Researcher: How does a helical binder cover exposed aromatic rings while satisfying the charged and polar groups around them? That is the problem on this largely beta-stranded face of a cyclophilin-like domain-containing protein from the Terrabacteria group.

The target is: MMEANSIKIQVGSHILTATLVENSSAAALKEALTENPITINMRDYDSMEKVGSLGINLPRNDEQITTEAGDIILFQGSAFVIYYAPNSWNFTRLGKIDNVTAAELKEILGDGNVTVTLSLAQE

The starting 84-residue minibinder is: MKKRKEYLQLMDKLRELMAKGKTYEEKEKIMEKFVEKNELKVYYYSDLFEDKEVRKELRKRFGKVASRVIVYQEQKVKEYKASQ

The predicted pose of the binder on its target:
């Protein structure tokens, strides 16, 4: 069986799973997480996205993308972005949060700033 | 406040330049060159990035992509601070 190509996103008591795309950016993220989890202090922009620094630079695979709720995006090689509304830009896709609606995601992430922790999904 | 006005004038110039880009990739390249050329000014104005009035004015200028402009500047300021 292929190892799950996914990560966990922990937000307070909530644990979300995101399925990663297959590209060098997502692969590098997973490799970084094998060393340790990454904690990100995220800010909200216009109730469309949460964004924060990974603290490391990953390879860029930018495309013109219009986002959907649940999309996880790498911006400029080092910003981790969770979208819960459409926006269009030159982005690197990392993956998408599983089994969540826009409304649920907004509720889990809350208004304003939020701290999330990225880690490998178990096995 | 005079600092806010000066920053927004700088952003007006950026908006004018970015309007020349036909794709988001072209707009991004224009933004990157502009911020690099104005690195010290962007650093000087960085205390305004969380200012509610500035954020509102940037949204008027850039629409939904205002977040891309702000986040890029925040990243470059962070890189600048780390290099000192």
């Amino acid at each position: 069986m292929m190892e799950a190509n996914s990560i966990k996103i922990q937000v307070g008591s909530h644990i979300l799973t995101a399925t990663l795309v297959e590209n060098s950016s997502a692969a590098a993220l997973k490799e970084a997480l094998t060393e340790n989890p990454i904690t990100i202090n995220m800010r909200d922009y216009d109730s469309m996205e949460k964004v924060g620094s990974l603290g490391i630079n990953l390879p860029r695979n930018d495309e013109q993308i219009t986002t959907e709720a649940g999309d996880i995006i790498l911006f400029q090689g080092s910003a981790f972005v969770i979208y819960y509304a459409p926006n269009s830009w030159n982005f690197t896709r990392l993956g998408k949060i599983d089994n969540v609606t826009a409304a649920e995601l907004k509720e889990i992430l809350g208004d304003g700033n939020v701290t999330v922790t990225l880690s490998l999904a178990q096995e | 406040m005079k600092k806010r006005k000066e920053y927004l004038q700088l952003m007006d110039k950026l908006r004018e330049l970015m309007a020349k880009g036909k794709t988001y990739e072209e707009k991004e390249k224009i933004m990157e060159k502009f911020v690099e050329k104005n690195e010290l000014k962007v650093y000087y104005y960085s205390d305004l990035f969380e200012d509610k009035e500035v954020r509102k004015e940037l949204r008027k200028r850039f629409g939904k992509v205002a977040s891309r402009v702000i986040v890029y500047q925040e990243q470059k300021v962070k890189e600048y601070k780390a290099s000192q």

Modeller: Every structure and binding outcome here is computed, not measured. Each variant is compared with the parent sequence, the best so far, and only improvements are carried forward.

Researcher: True or false: Y24R+M31G+S67A binds less tightly than the start.

Modeller: True, far less tightly in the prediction. In the parent sequence, Y24 lies against target Q64, S88, W89 and N90, and S67 hydrogen-bonds to target E49. The variant cannot be placed reliably, leaving the cause open.

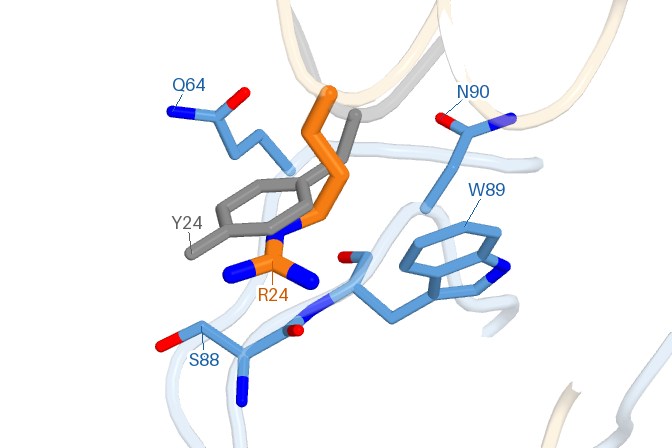
Y24R overlaid on the earlier pose beside target Q64, S88, W89 and N90, with the old side chain gray, the new orange and the target blue. Each close-up shows one of several predicted models, with close polar atoms joined by dashes; only those that persist from model to model count as bonds in the text.

Researcher: Is E28Y+K64S+K78Q worth synthesizing for tighter binding?

Modeller: No, it probably binds far worse, and no dependable pose emerges. The substitutions may disrupt E28's salt bridge to target R60 or K64's hydrogen bond to the target P86 backbone.

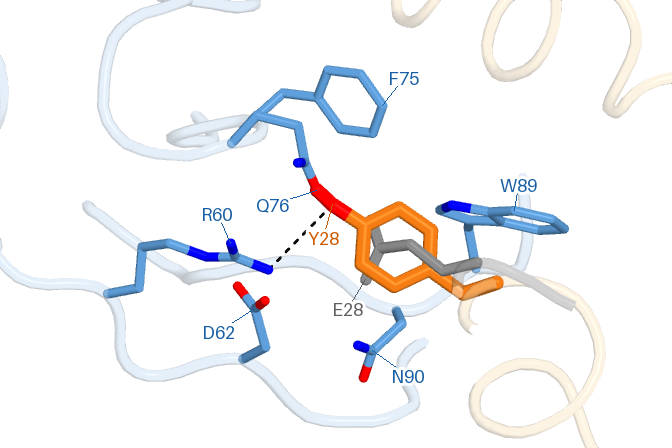
E28Y beside target R60, Q76, W89 and N90.

Researcher: Does E25K reduce binding?

Modeller: No, predicted binding increases, and K25 joins the parent sequence. Glutamate only grazes target N90, whereas lysine rests against it, perhaps through its longer reach. Binder M31 also settles against target W89.

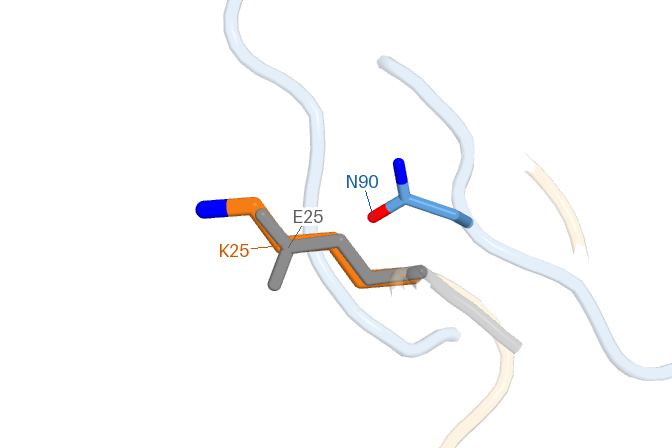
E25K beside target N90.

Researcher: Is Q9A+V65S expected to enhance or reduce affinity?

Modeller: It is expected to enhance it, so both are kept. Position 9 makes no lasting target contact, and serine, like valine, touches target W89, so the contacts don't explain the gain.

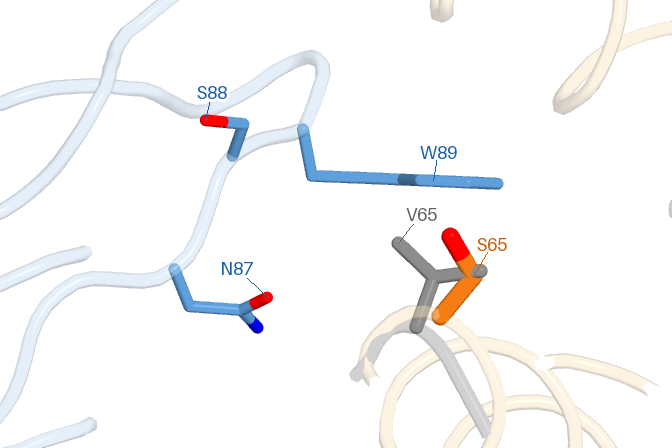
V65S beside target N87, S88 and W89.

Researcher: Does E28Y+R59K+Q75Y enhance binding?

Modeller: No, predicted binding falls sharply. In the parent sequence, E28 and R59 form salt bridges with target R60 and D46, respectively. Without a credible variant pose, their disruption is only a possible explanation.

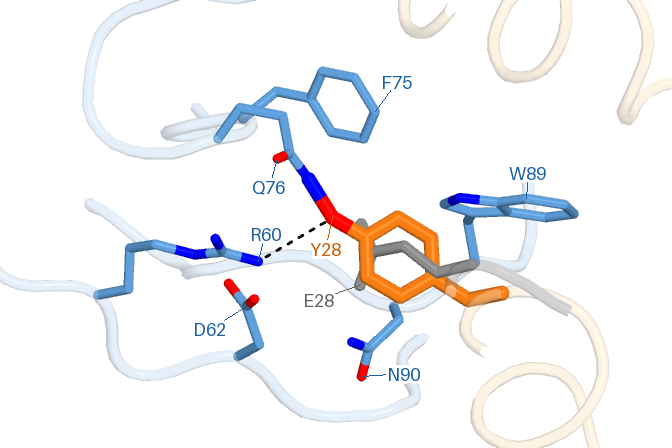
E28Y among target R60, D62, Q76 and W89.

Researcher: Estimate whether I70S improves, impairs or maintains binding.

Modeller: It likely maintains it, and I70 stays. Either side chain meets target Y45, suggesting that hydrophobic bulk is dispensable here.

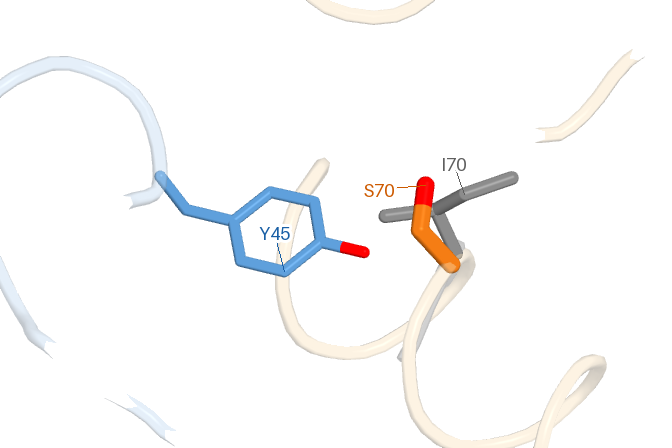
I70S beside target Y45.

Researcher: True or false: E39I+E57A+Q75I binds less tightly than the parent sequence.

Modeller: False; it is predicted to bind more tightly, and all three are kept. On binder helix 4, I75 nestles against target F75 and Q76, which glutamine only brushes. That nonpolar packing plausibly helps, but its effect isn't separated from the other two substitutions, which make no steady target contact.

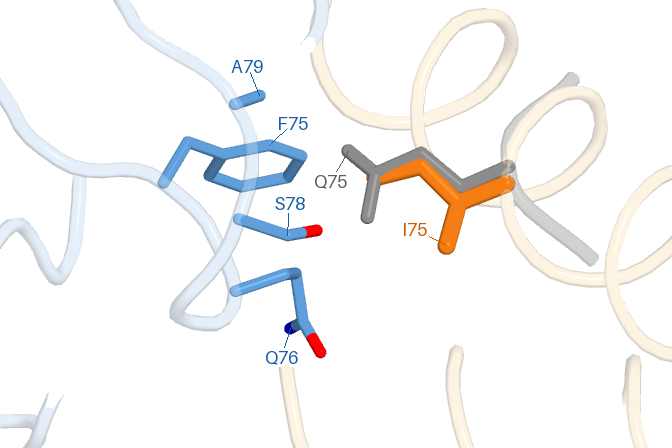
Q75I beside target F75, Q76, S78 and A79.

Researcher: Is T23S+K64L+R68F worth making for tighter binding?

Modeller: No, it probably binds worse. F68 retains arginine's aromatic neighbours, target F75, W89 and F91, but loses the salt bridge to target E49. L64 loses the hydrogen bond to target P86. Packing apparently cannot replace those polar links.

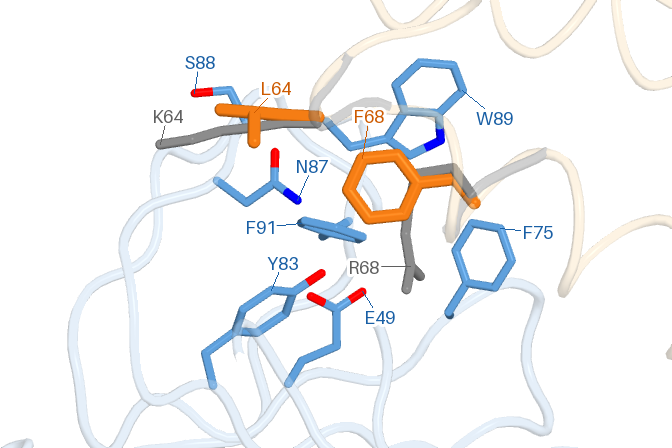
R68F and K64L with target E49, F75, N87, W89 and F91.

Researcher: Does E50A+R68F+I75V reduce binding?

Modeller: Yes, greatly, according to the model. Salt bridges to target R43 and E49 vanish, and the shorter V75 withdraws from target F75 and Q76. All three losses may contribute.

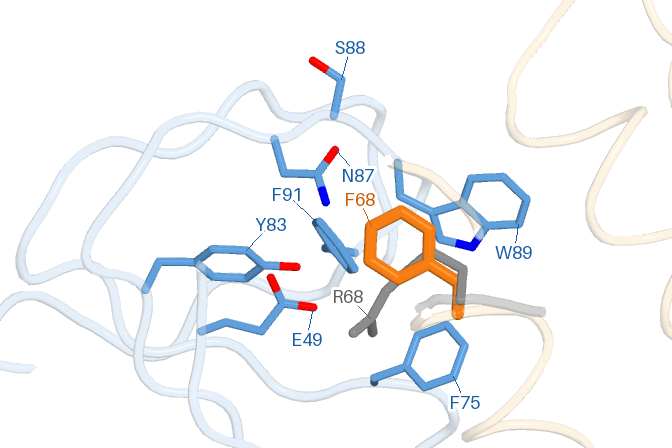
R68F among target E49, F75, W89 and F91.

Researcher: Is M18F expected to be affinity-enhancing or affinity-reducing?

Modeller: Expected to be neither, so M18 stays. Both side chains reach target W89 from helix 1, and the ring seems to add nothing.

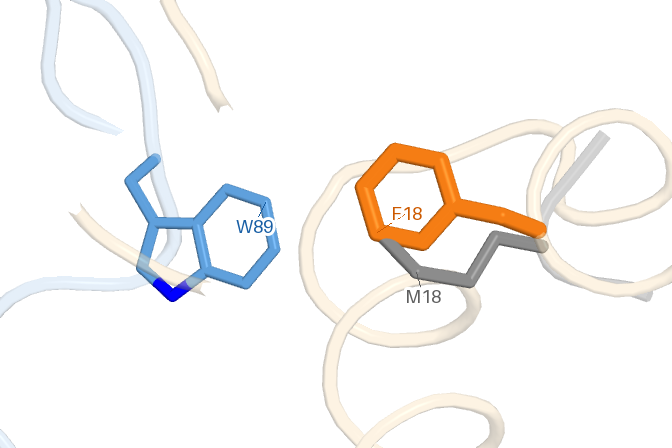
M18F beside target W89.

Researcher: Does Y24Q+S65H+Y72S enhance binding?

Modeller: No, modelled binding is much weaker. Q24 still reaches target Q64 but abandons S88, W89 and N90, and binder K64 loses its hydrogen bonds. S72 gains one to target Q76, apparently too little compensation.

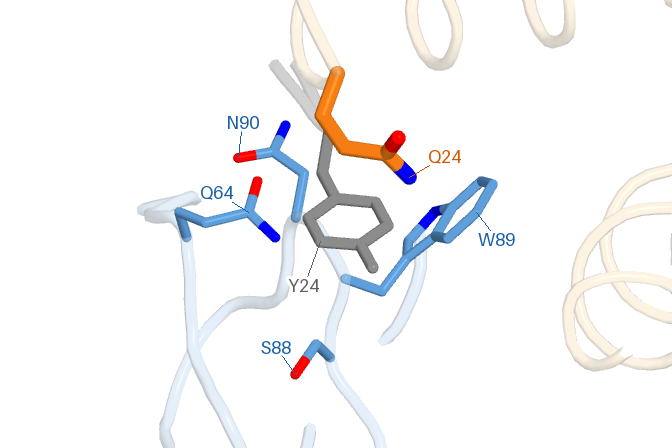
Y24Q beside target Q64, S88, W89 and N90.

Researcher: Would E28N+V71T+Y80L improve, impair or maintain binding?

Modeller: It likely impairs it. Neutral N28 keeps hydrogen bonds to target Q76 and W89 but loses its links to R60 and N90. The more polar T71 gives up target Y45 and V51. Either could matter, while position 80 makes no steady contact.

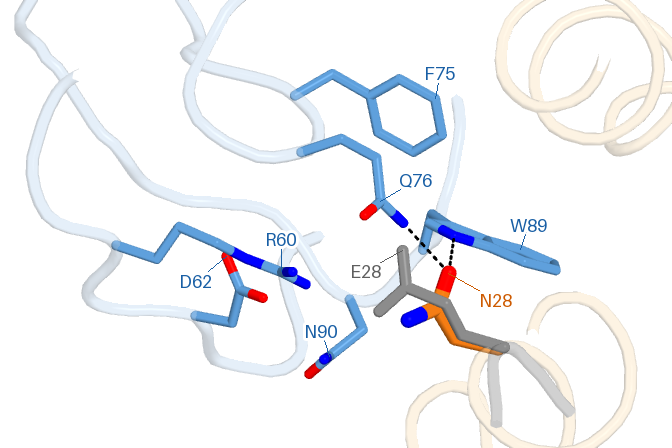
E28N beside target R60, Q76, W89 and N90.

Researcher: True or false: E50N+V71L+E74Y binds less tightly than the parent sequence.

Modeller: True, as predicted. Both glutamates pair with target R43 in the parent sequence; N50 manages only a hydrogen bond, and Y74 disengages. Positions 71 and 74 also lose target Y45, so both charge pairing and fit probably suffer.

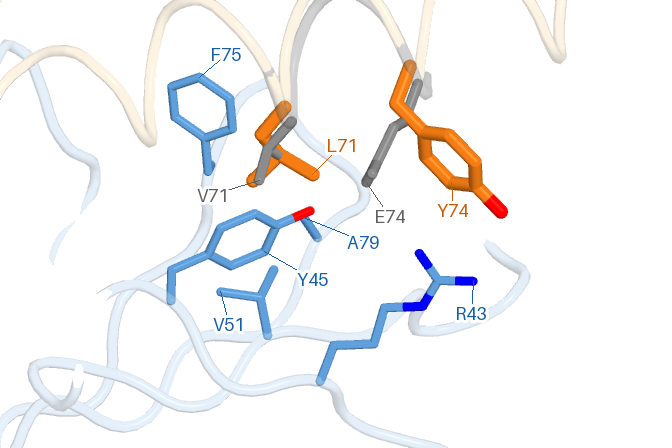
V71L and E74Y with target R43, Y45, V51 and F75.

Researcher: If I want tighter binding, is E28Y+A66R+I75T worth synthesizing?

Modeller: No, it probably binds much worse. It replaces E28's carboxylate and makes position 75 polar beside target F75, but the pose is too uncertain to reveal the consequences.

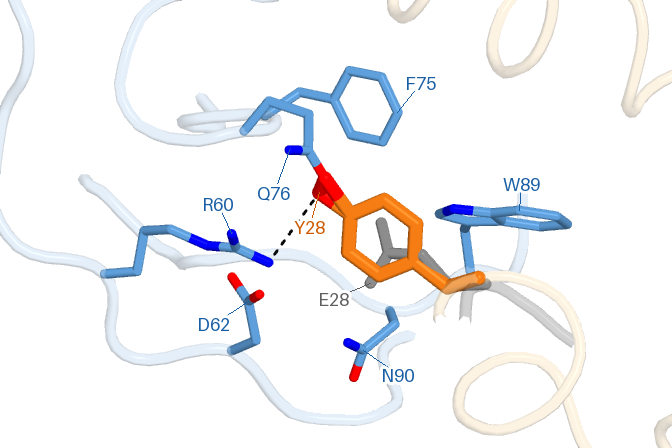
E28Y with target R60, F75, Q76 and W89.

Researcher: Does R59K reduce binding?

Modeller: No, predicted binding holds, and R59 stays. Lysine on helix 3 still touches target D46 without arginine's salt bridge, suggesting that this bridge contributes little.

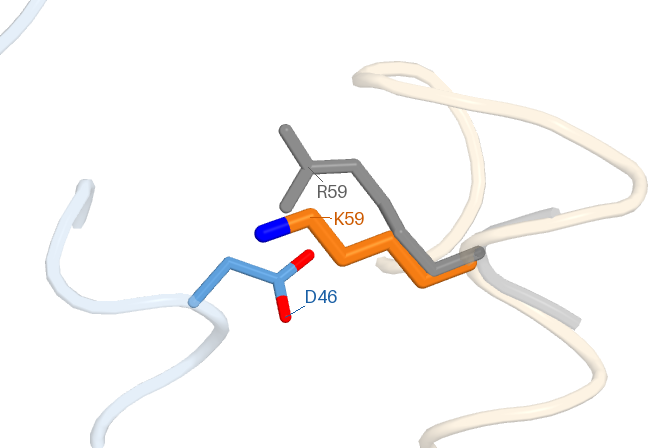
R59K beside target D46.

Researcher: Should Y24F+E28V+I75V enhance or reduce affinity?

Modeller: A large reduction is expected. F24, lacking the hydroxyl, loses target S88 and N90. V28 touches target W89 but has none of glutamate's polar bonds, and V75 loses target F75. Nonpolar contact with the tryptophan seems insufficient.

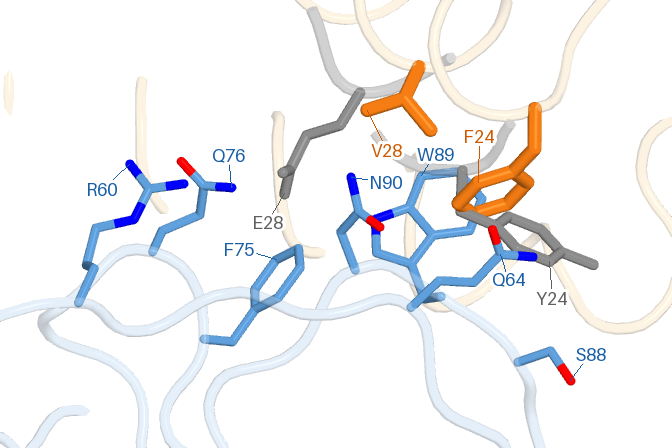
E28V and Y24F with target R60, Q64, Q76, W89 and N90.

Researcher: Does E32F enhance binding?

Modeller: No, this substitution alone greatly reduces predicted binding. On helix 2, E32 forms a salt bridge with target R60 and a hydrogen bond with Q76; phenylalanine merely leans on Q76. Binder E28 also loses its bridge to R60, suggesting that the glutamates work together.

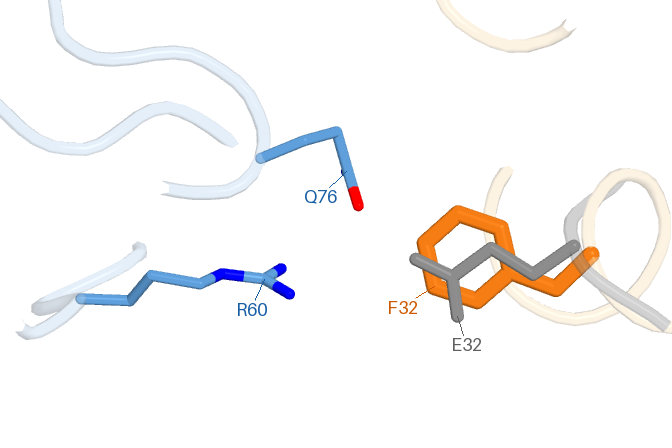
E32F beside target R60 and Q76.

Researcher: Estimate whether E32Y+R55K improves, impairs or maintains binding.

Modeller: It likely impairs it. Target R60 again loses both salt bridges, while K55 preserves contact with target Y45. Y32 hydrogen-bonds to target R60 and Q76, which may explain why the drop is smaller than with phenylalanine.

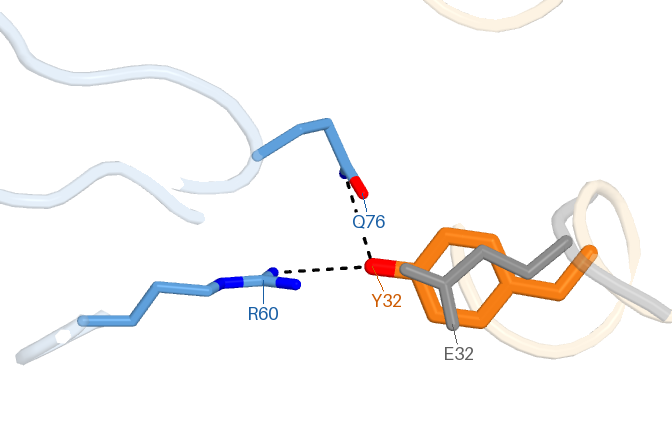
E32Y beside target R60 and Q76.

Researcher: True or false: Y24S+E32Y+I75W binds less tightly than the parent sequence.

Modeller: True, with a large predicted loss. S24 trades tyrosine's broad contact for a hydrogen bond to target Q64, and the bridges to target R60 disappear. W75, perhaps too bulky for isoleucine's place, shifts to target V51, G52, S53 and A79.

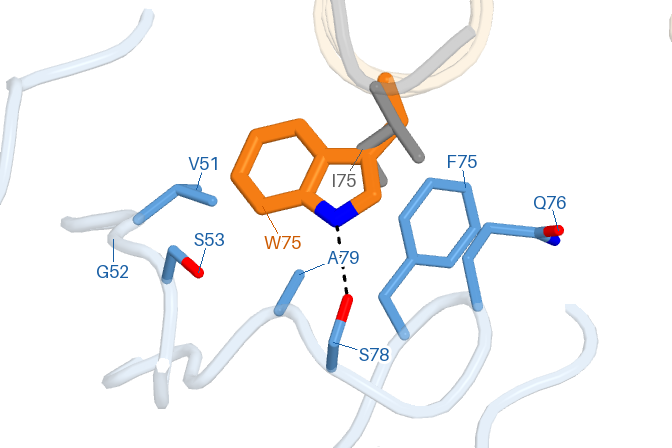
I75W among target V51, S53, F75, S78 and A79.

Researcher: Which design comes out best?

Modeller: The one carrying Q9A+E25K+E39I+E57A+V65S+Q75I, which has a confidently modelled interface and is predicted to bind far better than the start: MKKRKEYLALMDKLRELMAKGKTYKEKEKIMEKFVEKNILKVYYYSDLFEDKEVRKALRKRFGKSASRVIVYQEIKVKEYKASQ

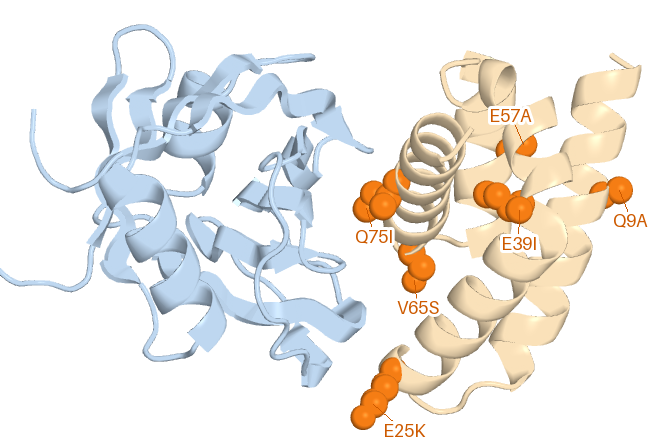
The final complex, with the target pale blue, the binder pale orange and the substituted side chains as orange spheres.

Researcher: What does this target want from a binder?

Modeller: The predictions favor covering its aromatic rings while pairing nearby charges. On binder helix 2, that means glutamates at 28 and 32 facing target R60 and Q76, tyrosine at 24 across target W89, and lysine at 25 against target N90. Of these, only positions 25 and 32 are tested alone.

On helix 4, they favor R68, which combines aromatic packing with a bridge to target E49, and the medium-sized aliphatic V71 and I75 around target F75. Acidic E74 and the binder's loop residue E50 pair with target R43. These preferences are inferred from combined substitutions.

Binder positions 18, 59 and 70 tolerate the replacements tried. The predictions argue against neutralizing the partners of target R43, E49 and R60, putting aromatic rings in place of binder E28 or E32, or shrinking binder Y24.